A nanobody against a bacterial ADP-ribose pyrophosphatase

Let me begin with a glutamate. It sat in a helix of our target, an ADP-ribose pyrophosphatase from a gammaproteobacterium, and the starting nanobody surrounded it with a positive charge, a negative charge and an aromatic ring. Every structure and effect I describe came from a prediction model rather than an experiment, and real binding may differ.

The target sequence: MKYSIIKQAPLYKGFFELSAYELRHDLFAGGECPVITRELLDRKDASGILPYDPERDEVVLIEQFRIGAMRNETGPWLIEVIAGYQEPDENPEQLVMREAIEEADCTVTDLVPMCHYHSSPGSSNEIIHLFLGRTCSEGLGGIHGLAHEGEDIRVHVVSSDTAFKWLDSGRIDSGMAIIALQWFRLNRDKIRHKWLPDGDKNPSTI

The starting nanobody: QVQLVESGGGLVQVGGSLRLSCVVSGSTIGYYSVGWYRQAPGKRREMVADILSYGRPYYAGSVKGRFTISRDNAKKTSYLQMNNVKPEDTGVYYCRLLADEFYWGQGTQVTVSS

The two are predicted to dock like this:
Amino acid sequence: MKYSIIKQAPLYKGFFELSAYELRHDLFAGGECPVITRELLDRKDASGILPYDPERDEVVLIEQFRIGAMRNETGPWLIEVIAGYQEPDENPEQLVMREAIEEADCTVTDLVPMCHYHSSPGSSNEIIHLFLGRTCSEGLGGIHGLAHEGEDIRVHVVSSDTAFKWLDSGRIDSGMAIIALQWFRLNRDKIRHKWLPDGDKNPSTI
Amino acid sequence: QVQLVESGGGLVQVGGSLRLSCVVSGSTIGYYSVGWYRQAPGKRREMVADILSYGRPYYAGSVKGRFTISRDNAKKTSYLQMNNVKPEDTGVYYCRLLADEFYWGQGTQVTVSS
């Protein structure tokens, strides 16, 4: 299956870059489509992390204002995983470790990759990487962020059961958080066996 | 079982070039990032380069413009081209696959001599 780009023209360059593409691609039944136009939002990749304290069975979530959620009758303050945009000299692991400290004062000692995915491939080229991170949740919580940059973050330290209730009730409706918490629900027992010293005193290899 | 095997390490003179290879078995690499890390004596393992699933590369500042990471998904192989090497590039170079877990190779020694 092949495609060709005939023309690419910028429509807007700001924090985001929006371009119009004229292109053709193969059809599943054979042949090529006619020349079509598609708009692409060219943006940085992102990565997210769900910090987990296996001894307390607690996760660390954040709450912040999200411009994309202003239509919500419950308001645009969403409960999410810790996340940030990719920087040039930083890979996804370095990104999530840095963001955990910056957004929640949360030190992560072990990482487990969850998945990576296209966030909205019909309109954007963003790839998101998700991780679970081991932490100690004692003393975490409260208000964080870089106030001079307009970052105002409330940190929620909650039991895994509370997080799952928020997921099931729809209180959590951010895509990254949904994916991370569904992954975590499916994998929690495996992670606890890997990280807790009970009957399984052999540490996991990273 | 996923396994990573690095090769191509050795002795290289300052200003010279070396190409490292990492062959992955037991998994495809096309949907995953492949990275190169190094550990100098007495130092922590550090990221050198990472090439994401769709070919976007990332480089540590200390190697940017001198090293090039690439991948050949059909051969399940990543390459690290090291040009204009410096004494501080000496160390053990490890390949890493970011898949359902972090998978690491055994490492290959690179020694830069003046």

I number each chain sequentially, with no antibody numbering scheme. That glutamate was the target's Glu93, and its neighbours from the binder were Arg96, Asp50 and Phe102. To one side ran a target loop carrying Gln86, Asp89 and Asn91; to the other lay strands carrying Leu111, Pro113, His116 and Phe131. Each variant made a single swap in the working design, meaning the best nanobody up to that point, and was compared with it.

1. Against the starting design, the Phe102 to Leu variant lost heavily on predicted affinity. In CDR3, the phenylalanine had rested against the target's Glu93, Leu111 and Pro113. With leucine there, the model could not place the nanobody reliably, so I had no new contacts to inspect. Leucine is also hydrophobic, which suggested that this spot wanted the reach and flat face of a ring.

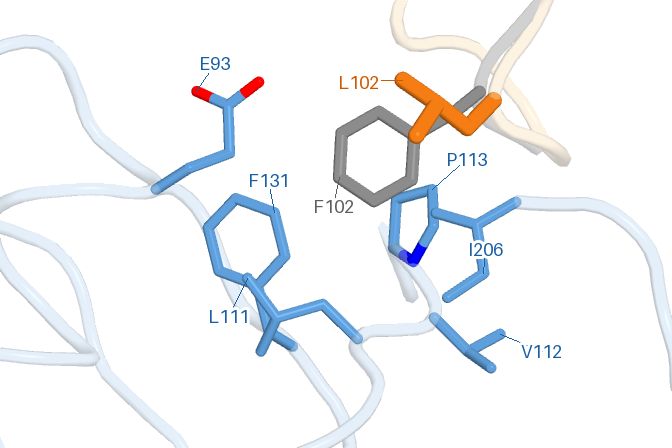
Phe102 to Leu, laid onto the earlier pose near Glu93, Leu111 and Pro113, with the old side chain in gray, the new one in orange and target residues in blue. Throughout, dashed lines are the polar contacts of just the one model drawn; the description keeps to bonds found in a majority of the models.

2. Once Asp50 was swapped to Gly, the modelled interaction was badly undermined, and no dependable binding arrangement emerged. This CDR2 aspartate sat near the like charge of the target's Glu93, but it also touched and hydrogen-bonded to the target's Asn91. Glycine removes the repulsion and the bond together, and loosens the backbone. I inferred that the aspartate gave more than it cost.

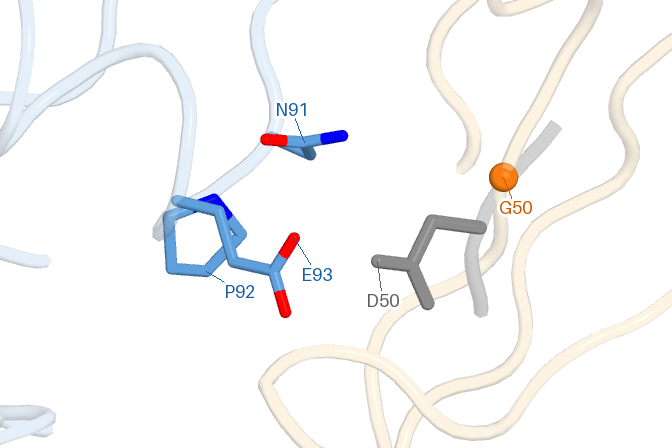
Asp50 to Gly, beside the target's Asn91, Pro92 and Glu93.

3. For Tyr58 to Arg, the computed verdict was strongly detrimental. The CDR2 tyrosine had lain against the target's Gln86, and without it the docking became uncertain. Arginine might seem a natural partner for a loop rich in acidic residues, but a flexible, charged chain was apparently a poor substitute for a rigid ring.

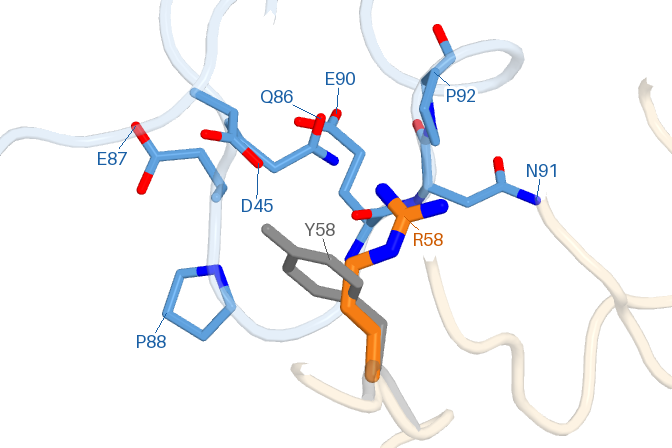
Tyr58 to Arg, laid onto the earlier pose near the target's Gln86, Asn91 and Pro92.

4. The way I read the prediction, Phe102 to Tyr was a gain for binding. Where phenylalanine had only packed against the target, tyrosine hydrogen-bonded to Glu93, although the binder's Leu98 lost touch with the target's Phe131. A hydroxyl is a good donor to a carboxylate, and adding one while keeping the ring probably explained the gain. Tyr102 entered the working design.

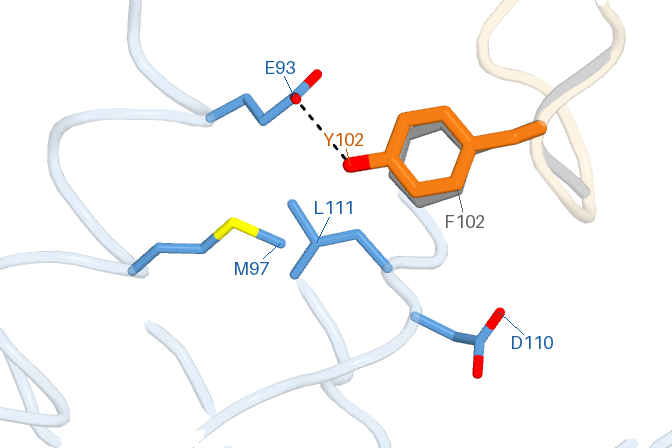
Phe102 to Tyr, with the old binder laid onto the new pose, near the target's Glu93, Met97 and Leu111.

5. My read on Tyr58 to Phe was probably no real difference in predicted affinity. In the working design the tyrosine now lay against the target's Gln86, Asn91 and Pro92, and phenylalanine kept those same partners. The ring seemed to do the work here, with little help from the hydroxyl. Tyr58 stayed.

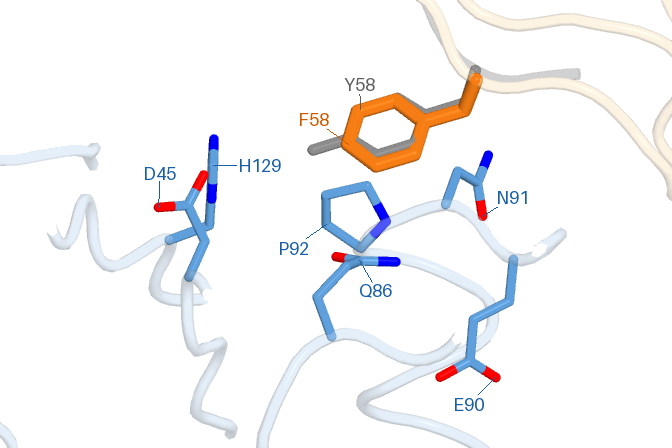
Tyr58 to Phe, beside the target's Gln86, Asn91 and Pro92.

6. Against the working design, the Tyr58 to Glu variant lost by a wide margin on predicted affinity. The ring that had covered the target's Gln86, Asn91 and Pro92 was gone, and the model found no convincing complex. Nearby acidic residues may have repelled the glutamate, but since arginine had also failed, losing the aromatic surface was the simpler explanation.

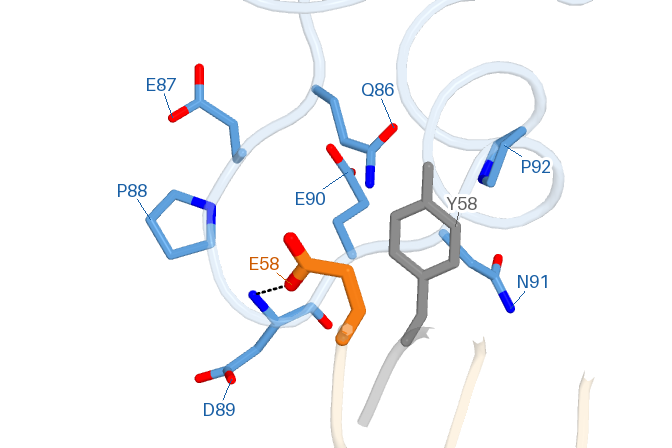
Tyr58 to Glu, beside the target's loop from Gln86 to Asn91, and Pro92.

7. With Asp100 swapped to Glu, the modelled interaction was weakened. The CDR3 aspartate had formed a salt bridge with the target's Lys194, whereas glutamate merely leaned on that lysine. The binder's Tyr37 gained a hydrogen bond to Asn91, but its Lys64 lost a salt bridge to Asp89, and its Tyr102 lost the bond to Glu93. The charge was unchanged, so I suspected that the longer side chain had nudged the interface out of register. Asp100 was retained.

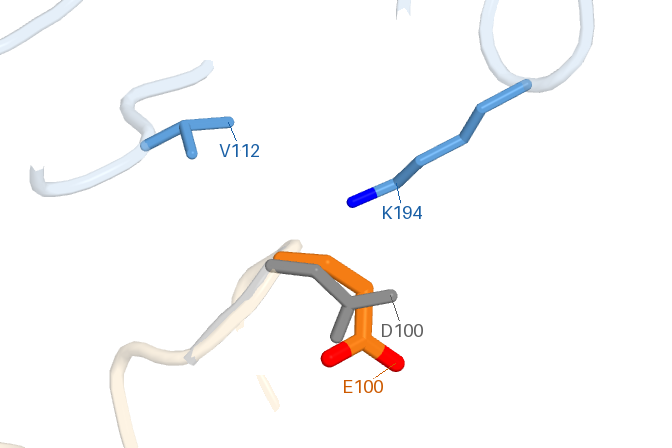
Asp100 to Glu, near the target's Val112 and Lys194.

8. On Arg96 to Lys, the computed verdict was strongly beneficial. Both residues formed a salt bridge from CDR3 to the target's Glu93, so the visible differences lay nearby: the binder's Ser33 gained a hydrogen bond to Glu93, and its framework Tyr37 gained one to Asn91. Lysine has a more compact charged tip than arginine, and may have left room for those partners to settle in. Lys96 joined Tyr102 in the working design.

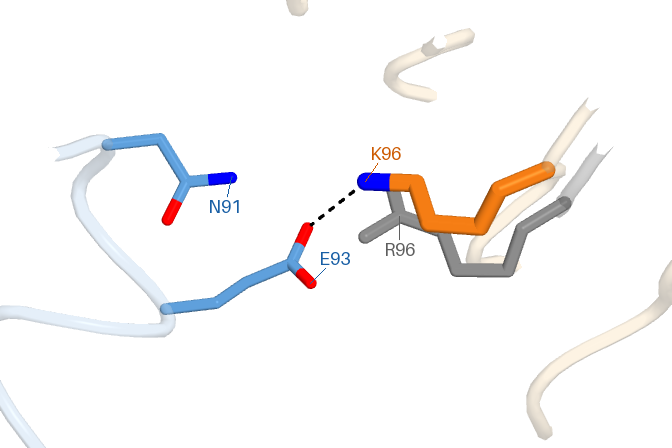
Arg96 to Lys, beside the target's Asn91 and Glu93.

9. As I saw it, Tyr54 to Trp was a loss for predicted binding. This CDR2 tyrosine rested on the target's His116 and Ile127 and hydrogen-bonded to His129. Tryptophan touched each of those strand residues but made no such bond. The extra surface apparently could not make up for a well-placed hydroxyl, and Tyr54 stayed.

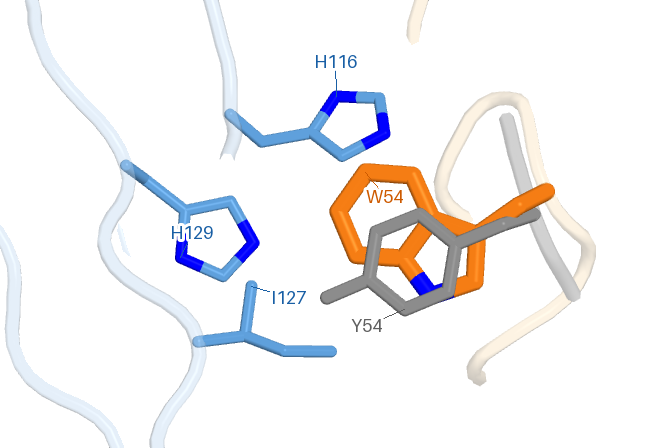
Tyr54 to Trp, against the target's His116, Ile127 and His129.

10. My reading of Tyr102 to Ile was a large loss in expected affinity. Tyrosine had both packed against and bonded to the target's Glu93, while isoleucine only grazed Glu93 and Leu111. The binder's Leu98 regained Phe131, but its Ser33, Met47 and Lys64 let go of Glu93, Glu90 and Asp89, respectively. As with leucine, a shorter aliphatic chain seemed unable to fill the ring's place.

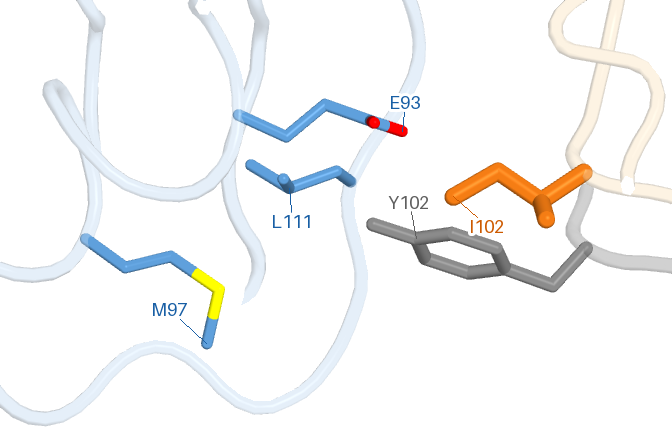
Tyr102 to Ile, near the target's Glu93, Met97 and Leu111.

11. Set against the working design, the Ile29 to Glu variant won on predicted affinity. The CDR1 isoleucine had no lasting contact with the target, while glutamate formed a salt bridge with Lys190 on a target helix. The binder's Tyr32 also came to rest on Pro113, His129 and Phe131. The gain could have come from the charge pair, from a better-seated CDR1, or from both. Glu29 was carried forward.

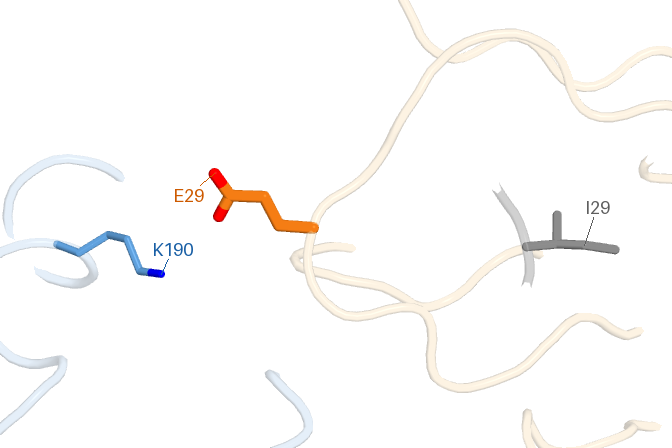
Ile29 to Glu, with the old binder laid onto the new pose, near the target's Lys190.

12. After Val34 was swapped to Leu, the modelled interaction was essentially preserved. Neither side chain at this CDR1 position made consistent contact with the target, so a modest increase in hydrophobic bulk had little to act on. The working design kept Val34.

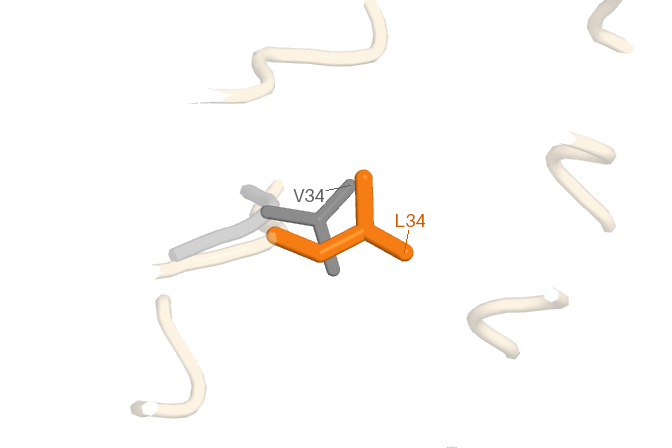
Val34 to Leu, with no target residue close enough to be drawn.

13. The computed verdict on Arg56 to Lys was that it was inconsequential. From CDR2, either residue formed a salt bridge with Asp45 in a target loop, and in the variant the binder's Tyr32 added a hydrogen bond to His129. The same swap that had mattered so much beside Glu93 did little here, and Arg56 stayed.

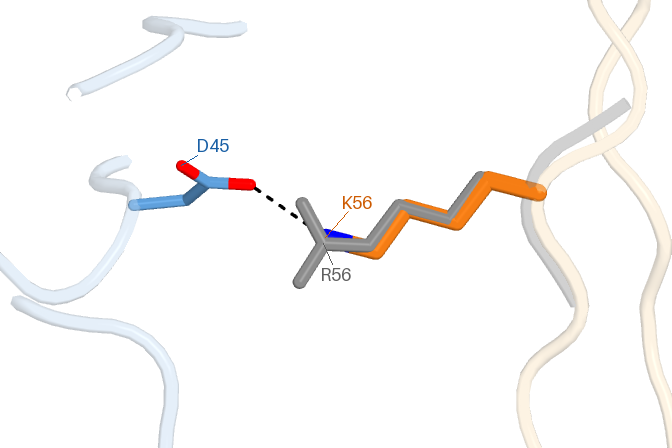
Arg56 to Lys, beside the target's Asp45.

14. To my eye, Arg56 to Tyr was a non-event for predicted binding. Tyrosine gave up the salt bridge to the target's Asp45 and found no steady partner of its own, while the binder's Tyr32 again bonded to His129. Either that bond compensated, or the bridge was worth little, as is common for charge pairs exposed to water. Arg56 was again retained.

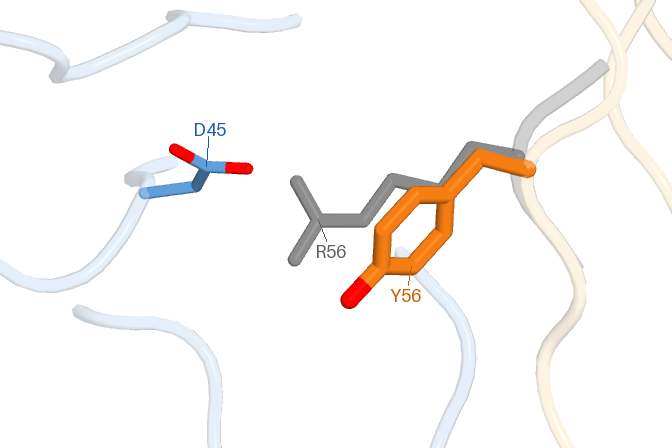
Arg56 to Tyr, beside the target's Asp45.

15. I read Asp100 to Ser as probably no real change in expected affinity. By this stage the aspartate met the target's Lys194 through a backbone hydrogen bond, which serine preserved. Together with the glutamate result, this suggested that a short side chain mattered more than a charge. The binder's Glu29 also lost its bridge to Lys190 at no evident cost. Asp100 stayed.

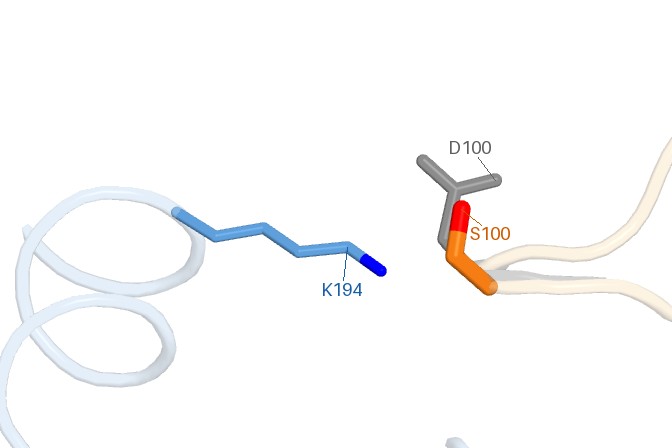
Asp100 to Ser, beside the target's Lys194.

16. The Tyr32 to His variant tied with the working design on predicted affinity. In CDR1, the smaller ring still lay against the target's Pro113 and Phe131, though it no longer reached His129, and the bridge from the binder's Glu29 to Lys190 lapsed again. Covering the proline and phenylalanine with a ring appeared to be enough. Tyr32 was kept.

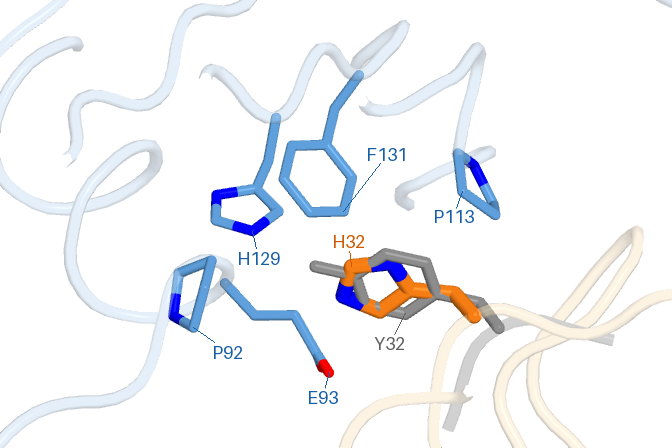
Tyr32 to His, near the target's Pro113, His129 and Phe131.

17. When Tyr102 was swapped back to Phe, the modelled interaction was undermined. The ring still packed against the target's Glu93 and Leu111, but its hydrogen bond to Glu93 was gone, and a new one from the binder's Tyr37 did not make up for it. The hydroxyl had now been favored in two different backgrounds, and Tyr102 stayed.

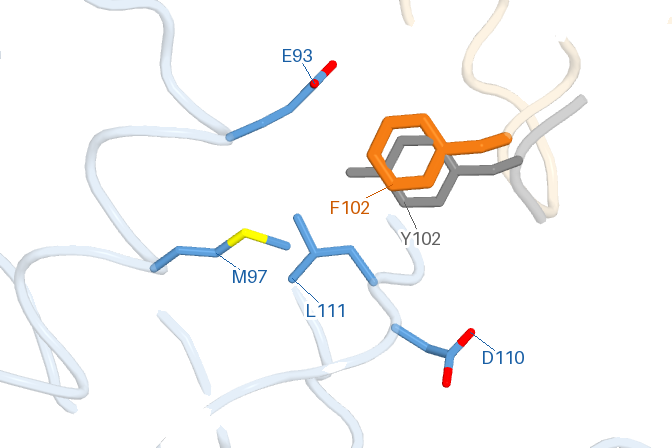
Tyr102 to Phe, near the target's Glu93, Met97 and Leu111.

18. For Tyr32 to Phe, the computed verdict was no meaningful change. Phenylalanine kept the packing on the target's Pro113, His129 and Phe131 and added Pro92. The binder's Glu101 came against Lys194, while its Glu29 once more parted from Lys190. This position seemed not to need a hydroxyl, and the working design stood.

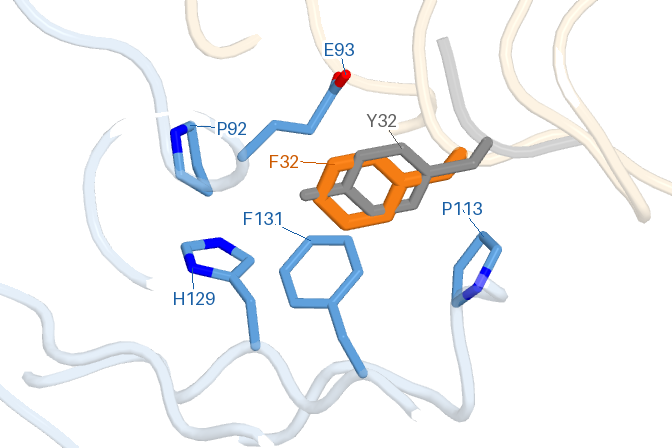
Tyr32 to Phe, near the target's Pro92, Pro113, His129 and Phe131.

The best design overall was therefore variant 11, carrying Phe102 to Tyr, Arg96 to Lys and Ile29 to Glu. It was predicted to bind far better than the starting nanobody, and its interface was modelled with confidence.

Its sequence: QVQLVESGGGLVQVGGSLRLSCVVSGSTEGYYSVGWYRQAPGKRREMVADILSYGRPYYAGSVKGRFTISRDNAKKTSYLQMNNVKPEDTGVYYCKLLADEYYWGQGTQVTVSS

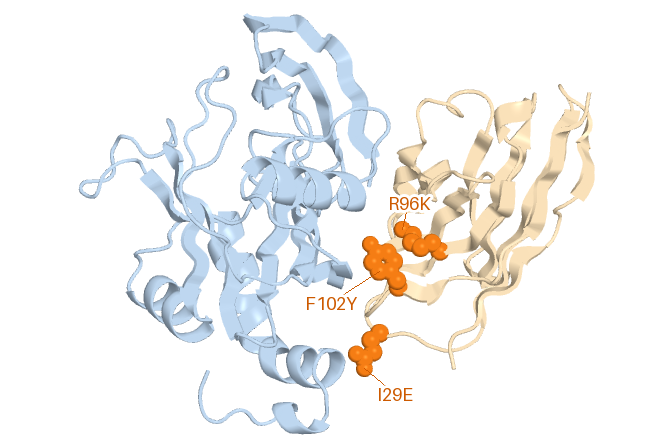
The whole final complex, with the target in pale blue, the binder in pale orange and the side chains that differ from the start as orange spheres.

So what did this target want? Above all, the predictions favored careful handling of its Glu93: a lysine at binder position 96 to pair with the charge, and a tyrosine at 102 to supply both a ring and a hydrogen bond. Around the target's Asn91, they favored keeping the binder's Asp50 and an aromatic residue, Tyr or Phe, at 58. On the strands, they preferred tyrosine at 54, bonded to the target's His129, and accepted any of the rings tried at 32.

The edges were more forgiving. Glutamate at 29 was favored, though its bridge to the target's Lys190 came and went without a clear penalty. Position 100 accepted a short Asp or Ser, and the swaps tried at 34 and 56 made little difference. What the predictions argued against was an aliphatic residue at 102, either charge at 58, glycine at 50, and the extra bulk of tryptophan at 54 or glutamate at 100.